# Side-chain changes in a nanobody designed against RelE

The target was the bacterial addiction module toxin RelE: MPKWEQAKVYNSFRLLAEFGTLLGMPHARHIQGKLWELRPGGVRLLYFTFENSQFVILHGFRKQTNQTPRLEIEIALRRVQELEET

The starting nanobody, numbered sequentially along the chain, was: EVQLVESGGGLVQPGGSLRLSCAASGRTFSDYHFGWFRQAPGQEREFVALINSSGSLIDYSDSAKGRFTISRDNAKNTVYLQMNSLKPEDTGVYFCAAQHRSNLGQNYWGQGTQVTVSS

Predicted structure:
Amino acid sequence: MPKWEQAKVYNSFRLLAEFGTLLGMPHARHIQGKLWELRPGGVRLLYFTFENSQFVILHGFRKQTNQTPRLEIEIALRRVQELEET
Amino acid sequence: EVQLVESGGGLVQPGGSLRLSCAASGRTFSDYHFGWFRQAPGQEREFVALINSSGSLIDYSDSAKGRFTISRDNAKNTVYLQMNSLKPEDTGVYFCAAQHRSNLGQNYWGQGTQVTVSS
Repeated sequence: MPKWEQAKVYNSFRLLAEFGTLLGMPHARHIQGKLWELRPGGVRLLYFTFENSQFVILHGFRKQTNQTPRLEIEIALRRVQELEET
Repeated sequence: EVQLVESGGGLVQPGGSLRLSCAASGRTFSDYHFGWFRQAPGQEREFVALINSSGSLIDYSDSAKGRFTISRDNAKNTVYLQMNSLKPEDTGVYFCAAQHRSNLGQNYWGQGTQVTVSS
């Protein structure tokens, strides 16, 4: 991952940590339930919101279209299920 | 809990200016992050500007950067959006949002104020 892309990812994490679910488009998009998508540059990061202002990055992929592919959503949801089982 | 009332919207010519106000009522205004969002018909609501509880972190959307300024006045319990160099693309309903710094999963929204940029 190039340094300019790493910097965009780090900035997006700072905004998420500070503003939580107030963070919206173009930085973040709601997908379903507690699942959200962070959008630094050409990278997409699916994250889950937990109670007490906690956020967990579940899955990352590169943008192919403006819509989030269902396969990527299913991967993220499976990882949430794994977290809840521990 | 906080209640939000926006004002200052209206009809303005391209290139013109408007200042939106968001009056907040409820407990401890200084503990809240605020944002301005807008929504045109048929589009998703999009972020315009964010300001954290201390005022030390401000962020703008690409479309707002350089033209819009978010500010807060803790003495008046009010958040502002100064909008300059308005374009027809800025047309939409503008919403104020609030979030307590200790509860980043709970957002409060105003009812919105209409901004129309048209000749």

All structures were computed, and whether a change helped or harmed binding was a prediction that no experiment checked.

Step 1. F34H was predicted to be tolerated, and the starting design remained the parent, the best design so far on which each step was built. Phe34 in the binder's CDR1 only grazed the target's Leu22, as did His34. With so little contact, exchanging one ring for a more polar one apparently mattered little.

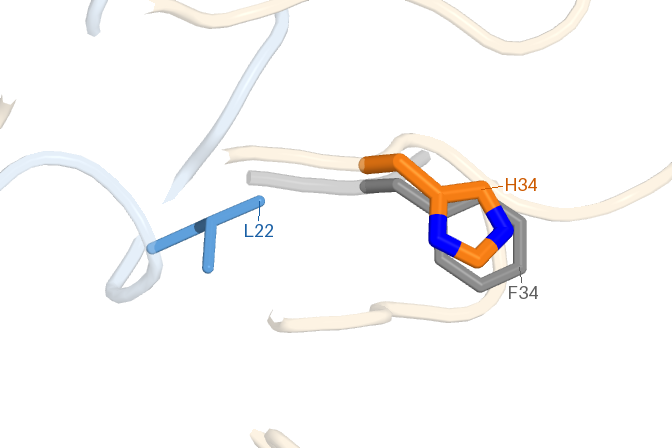
F34H is shown near the target's Leu22, with the old side chain gray, the new one orange and target residues blue. Throughout, dashed lines are the polar contacts of just the one model drawn; the text follows the consensus of the predictions, so the two can differ.

Step 2. Together, N52D and L57F were predicted to be damaging and were dropped. In the binder's CDR2, Asn52 had hydrogen-bonded to the target's Glu18, and both it and Leu57 had rested against Glu18 and Phe19. The variant could not be placed reliably. Aspartate may have repelled Glu18, but the bulkier phenylalanine could also have been responsible.

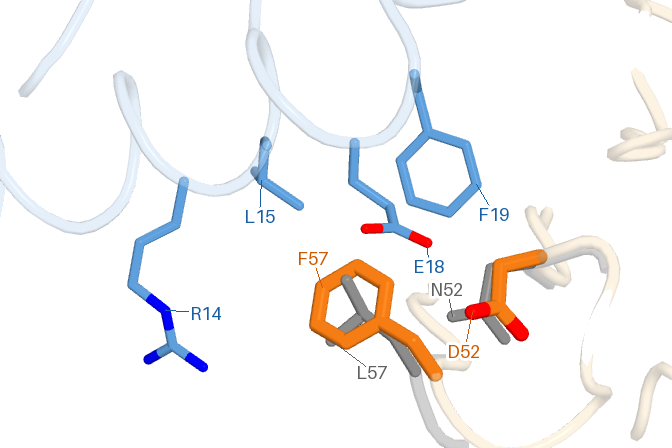
N52D and L57F are shown with the target's Arg14, Leu15, Glu18 and Phe19.

Step 3. G35S was predicted to be damaging, so the parent kept its glycine. This CDR1 residue had made only marginal contact with the target's Leu22, and the variant's binding mode was uncertain. The contacts did not explain the result, although even a small side chain can crowd a site that had none.

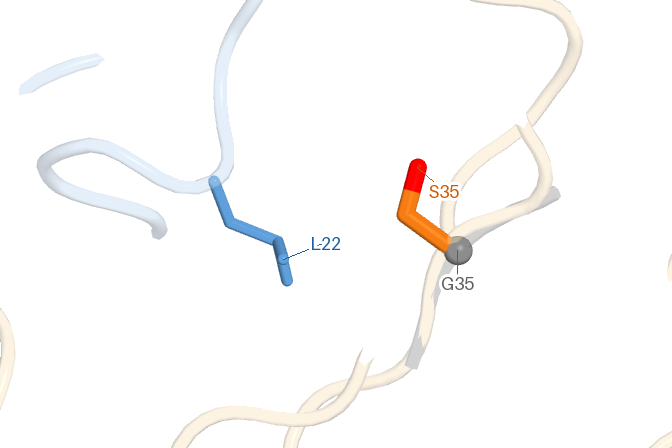
G35S is shown beside the target's Leu22.

Step 4. The prediction for D59T was that it would be tolerated, leaving the parent unchanged. Asp59 in CDR2 had touched the target's Leu15 and hydrogen-bonded to its His27. Threonine retained the Leu15 contact without the hydrogen bond, suggesting that neither that bond nor the negative charge was essential.

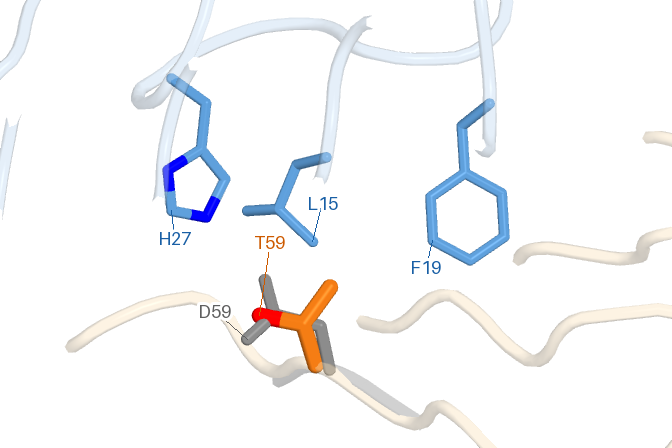
D59T is shown with the target's Leu15, Phe19 and His27.

Step 5. F34L combined with L50E was predicted to be damaging and was not kept. The binder's Phe34 was peripheral, whereas Leu50 in CDR2 had lain against the target's Phe19 and Leu22. No dependable complex emerged. Burying a carboxylate against these hydrophobic residues was a plausible cause, though the two changes were not separated.

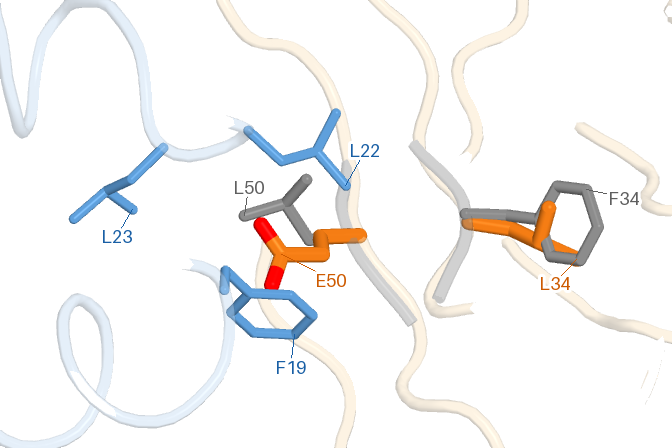
F34L and L50E are overlaid on the parent's pose, near the target's Phe19, Leu22 and Leu23.

Step 6. A damaging effect was predicted for N107G, and the parent was retained. Asn107 in CDR3 had hydrogen-bonded to both the backbone and the side chain of the target's Thr21 while contacting Leu22. Glycine has no side chain to supply these interactions, which probably explained why the variant lacked a well-defined placement.

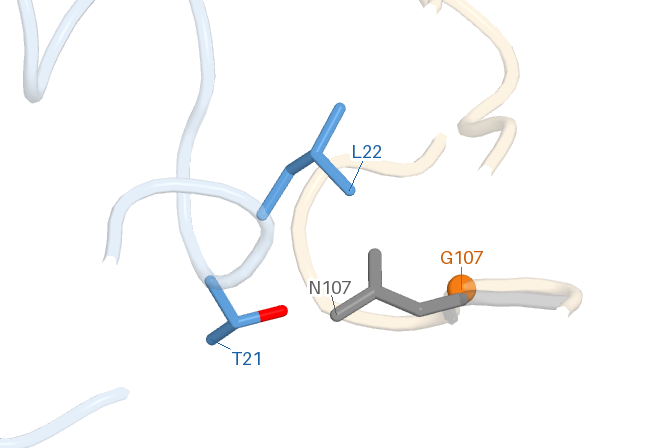
N107G is shown with the target's Thr21 and Leu22.

Step 7. N52K was predicted to be advantageous and entered the parent. The binder's Asn52 had engaged the target's Glu18 and Phe19, whereas lysine contacted only Phe19 in this model. Elsewhere, the binder's framework Glu44 gained a salt bridge to the target's Arg29, and its Gln99 and Asn107 gained a hydrogen bond and a close contact, respectively, with Thr21. The binder's His33 lost its hold on Glu18 and Phe19, and Asp59 drew away from Leu15. A positive charge near Glu18 may have helped, but so may this wider rearrangement.

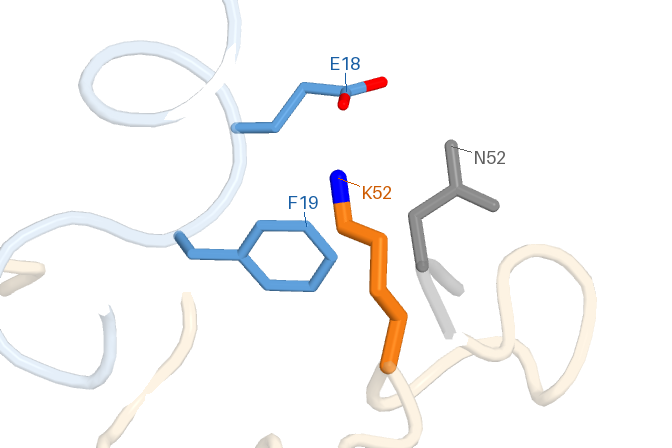
N52K is shown with the target's Glu18 and Phe19.

Step 8. The pair L104Y and N107S was predicted to be severely damaging and was discarded. Leu104 in CDR3 had used its backbone to hydrogen-bond with the target's Thr21 and Ser53, and had nestled against Ser53 and Phe55. The binder's Asn107 had held Thr21 and Leu22. The variant's position was unresolved. Tyrosine may have been too large, serine too short, or both.

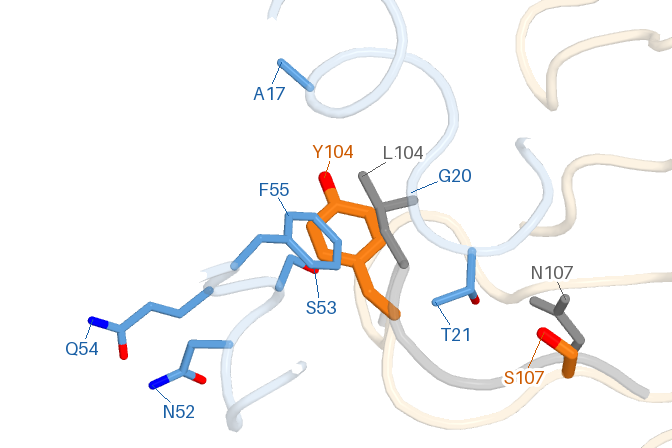
L104Y and N107S are overlaid on the parent's pose, with target residues including Gly20, Thr21, Ser53 and Phe55.

Step 9. F34Y with L57G was predicted to be highly damaging, and neither change was carried forward. The binder's Phe34 had hardly reached the target's Leu22, but Leu57 had covered Glu18 and Phe19. No trustworthy arrangement was obtained. Removing the leucine could have exposed Phe19, although a contribution from tyrosine could not be excluded.

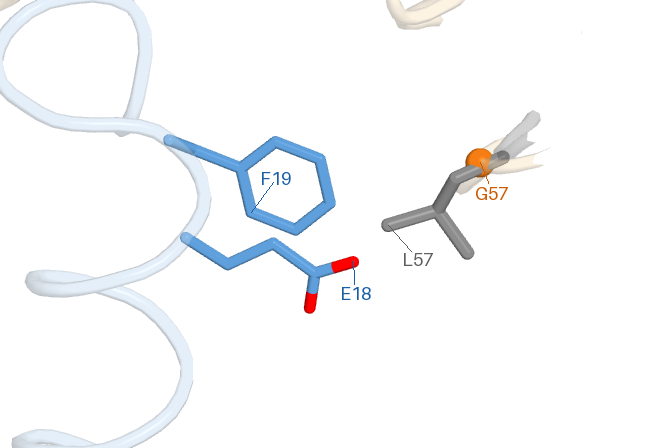
L57G is shown with the target's Glu18 and Phe19.

Step 10. On its own, F34M was predicted to be damaging, so Phe34 stayed. This binder residue had minimal contact with the target's Leu22, and the interface offered no explanation for the variant's uncertain placement. Since histidine had been tolerated in an earlier parent, a ring here may have supported the nanobody's own structure.

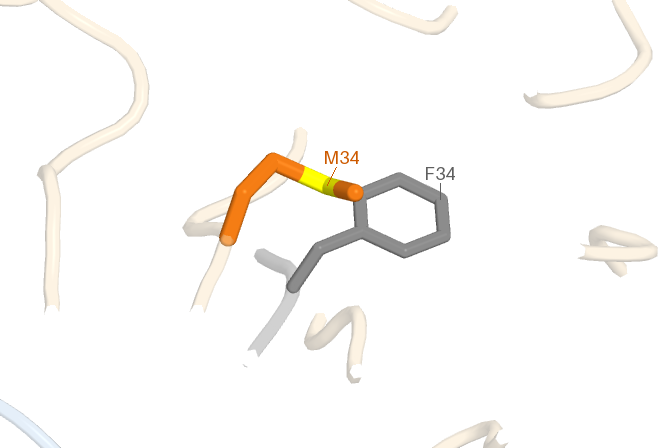
F34M is shown with no target residue close enough to be drawn.

Step 11. N107E was predicted to be strongly damaging and was rejected. The binder's Asn107 had again been hydrogen-bonded to the target's Thr21 and in contact with Leu22, and the variant yielded no reliable complex. Glutamate is longer, charged and unable to donate a side-chain hydrogen bond. Taken with the glycine result, this suggested a need for a compact, neutral amide.

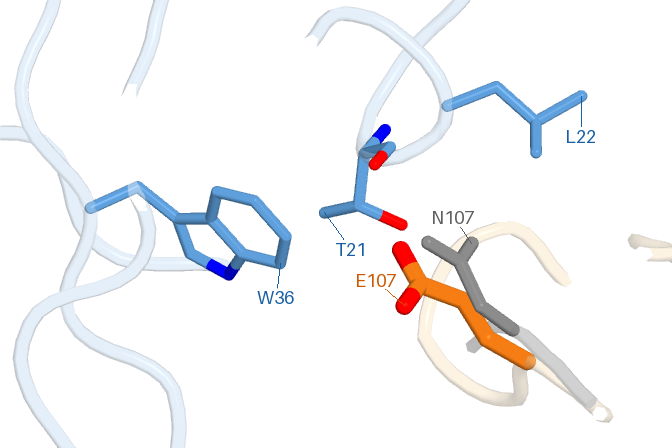
N107E is overlaid on the parent's pose, near the target's Thr21, Leu22 and Trp36.

Step 12. Shortening a CDR2 side chain through L50V was predicted to be damaging, and the parent stood. Leu50 had reached the target's Phe19 and Leu22, while the valine variant could not be positioned with certainty. Hydrophobicity alone was evidently insufficient, perhaps because valine is shorter and branches closer to the backbone.

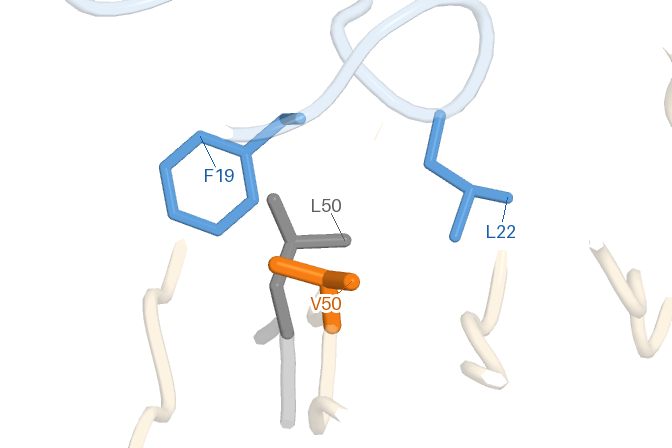
L50V is shown with the target's Phe19 and Leu22.

Step 13. G105I was predicted to be advantageous, and the variant became the parent. Gly105 in CDR3 had only skimmed the target's Thr21 and Phe55. Isoleucine fitted against both and also reached Thr49, apparently filling unused space. This seemed to outweigh the loss of the binder's Gln99 hydrogen bond and Asn107 packing at Thr21, and of its Ser102 backbone bond to the target's Ser53.

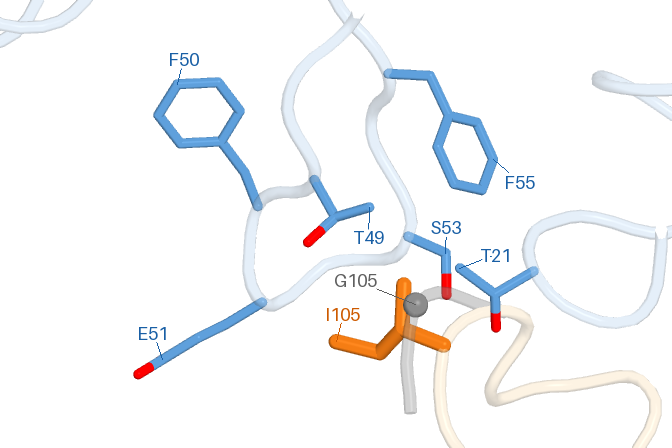
G105I is shown with the target's Thr21, Thr49, Phe50, Glu51, Ser53 and Phe55.

Step 14. For I105Q, the predicted effect was severely damaging, so isoleucine remained. The binder's Ile105 had been seated against the target's Thr21, Thr49 and Phe55, and the variant had no clear binding mode. In this parent, a polar amide apparently could not substitute for that packing.

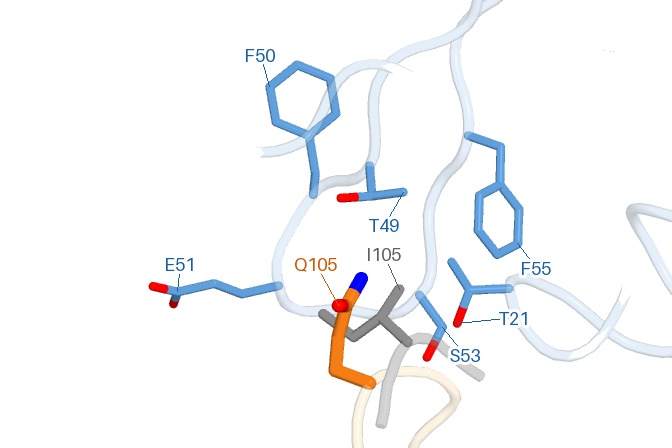
I105Q is overlaid on the parent's pose, with target residues including Thr21, Thr49, Glu51 and Phe55.

Step 15. Made together, Q99N and I105Q were predicted to be advantageous, and both were adopted. Asn99 in CDR3 preserved the glutamine's hydrogen bond to the target's Phe19 backbone and its contact with Leu22. Gln105 lay against the target's Thr49, Glu51 and Phe55, hydrogen-bonded to Glu51 and the Ser53 backbone, and bonded to Thr21 through its own backbone. The binder's Ser102 regained its bond to Ser53, and Asn107 its packing against Thr21. Comparison with step 14 showed that the benefit of Gln105 depended on Asn99, possibly because the shorter residue let CDR3 settle differently. Q99N was not tested alone.

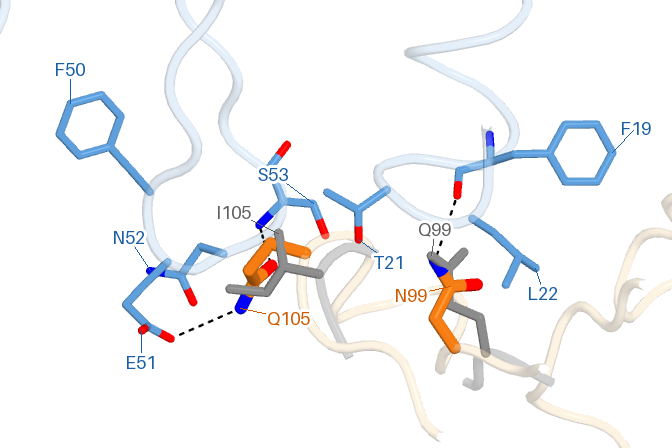
Q99N and I105Q are shown with target residues including Phe19, Thr21, Leu22, Glu51 and Ser53.

Step 16. L50I plus N103V was predicted to be very damaging, and the parent was kept. The binder's Ile50 contacted the target's Phe19 as leucine had. In CDR3, Asn103 had made a backbone hydrogen bond to the target's Ser53, which Val103 scarcely approached. The binder's Phe47 also lost contact with the target's Pro26, although Asn107 gained a bond to the Leu22 backbone. Either branched side chain could have shifted the fit.

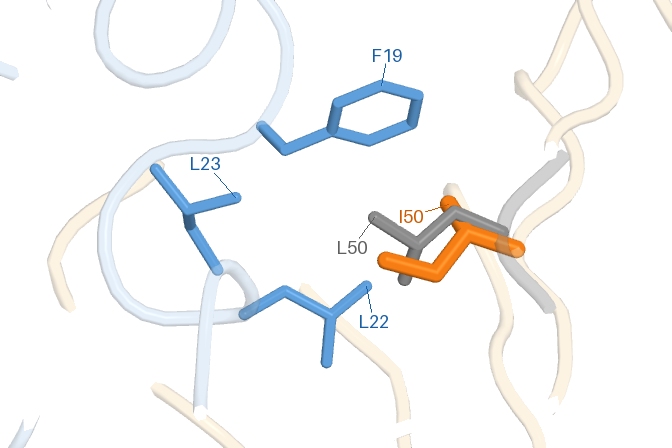
L50I is shown with the target's Phe19, Leu22 and Leu23.

Step 17. I51M and D59I in CDR2 were jointly predicted to be advantageous and were retained. Met51, like isoleucine before it, only brushed the target's Phe19. Asp59 had by now little contact with the target's Leu15 and His27, whereas Ile59 leaned against Phe19, and the binder's Leu50 gained contact with Leu23. Fuller hydrophobic coverage was a likely explanation, but neither change was isolated.

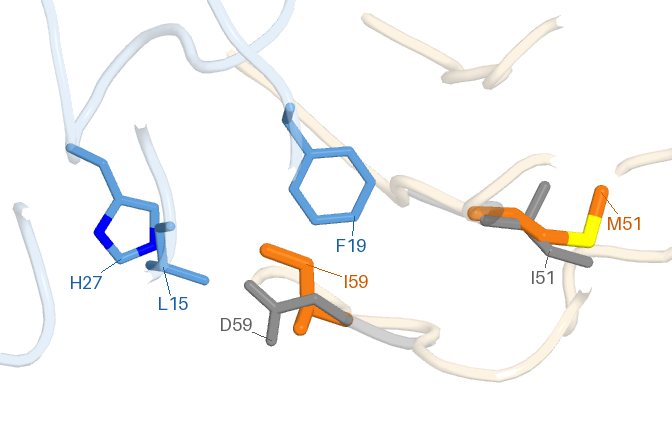
I51M and D59I are shown with the target's Leu15, Phe19 and His27.

The design from step 17 was the best overall. It differed from the start by I51M, N52K, D59I, Q99N and G105Q, and was predicted to be far better, with a confidently modelled interface. Its sequence was: EVQLVESGGGLVQPGGSLRLSCAASGRTFSDYHFGWFRQAPGQEREFVALMKSSGSLIIYSDSAKGRFTISRDNAKNTVYLQMNSLKPEDTGVYFCAANHRSNLQQNYWGQGTQVTVSS

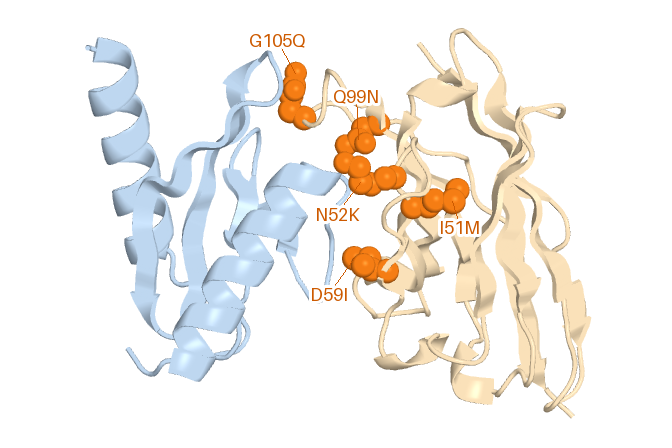
The final complex is shown with the target pale blue, the binder pale orange and the side chains that differ from the start as orange spheres.

The predictions favored a binder that covered the target's Phe19, Leu22 and Leu23 with hydrophobic side chains, supplied by Leu50, Leu57, Ile59 and framework Phe37. Complementary charges flanked this patch: in the final model, the binder's Lys52 formed a salt bridge with the target's Glu18, and its Glu44 with Arg29. Framework Phe47 added a backbone hydrogen bond to the target's Met25 and rested against Pro26 and His27.

In CDR3, the predictions favored neutral amides and a backbone positioned for hydrogen bonding. Asn99 held the target's Phe19 backbone, Asn107 held Thr21, and the binder's backbone from Ser102 to Gln105 engaged Thr21 and Ser53, with Leu104 against Phe55. Position 105 benefited from a side chain reaching the target's Thr49 and Phe55, either isoleucine or, when paired with Asn99, glutamine.

The predictions argued against replacing the binder's Asn107, shortening Leu50, introducing serine at 35 or methionine at 34, and combining Gln105 with Gln99. On weaker evidence from paired changes, they also disfavored acidic residues at binder positions 50 and 52, phenylalanine or glycine at 57, valine at 103 and tyrosine at 104.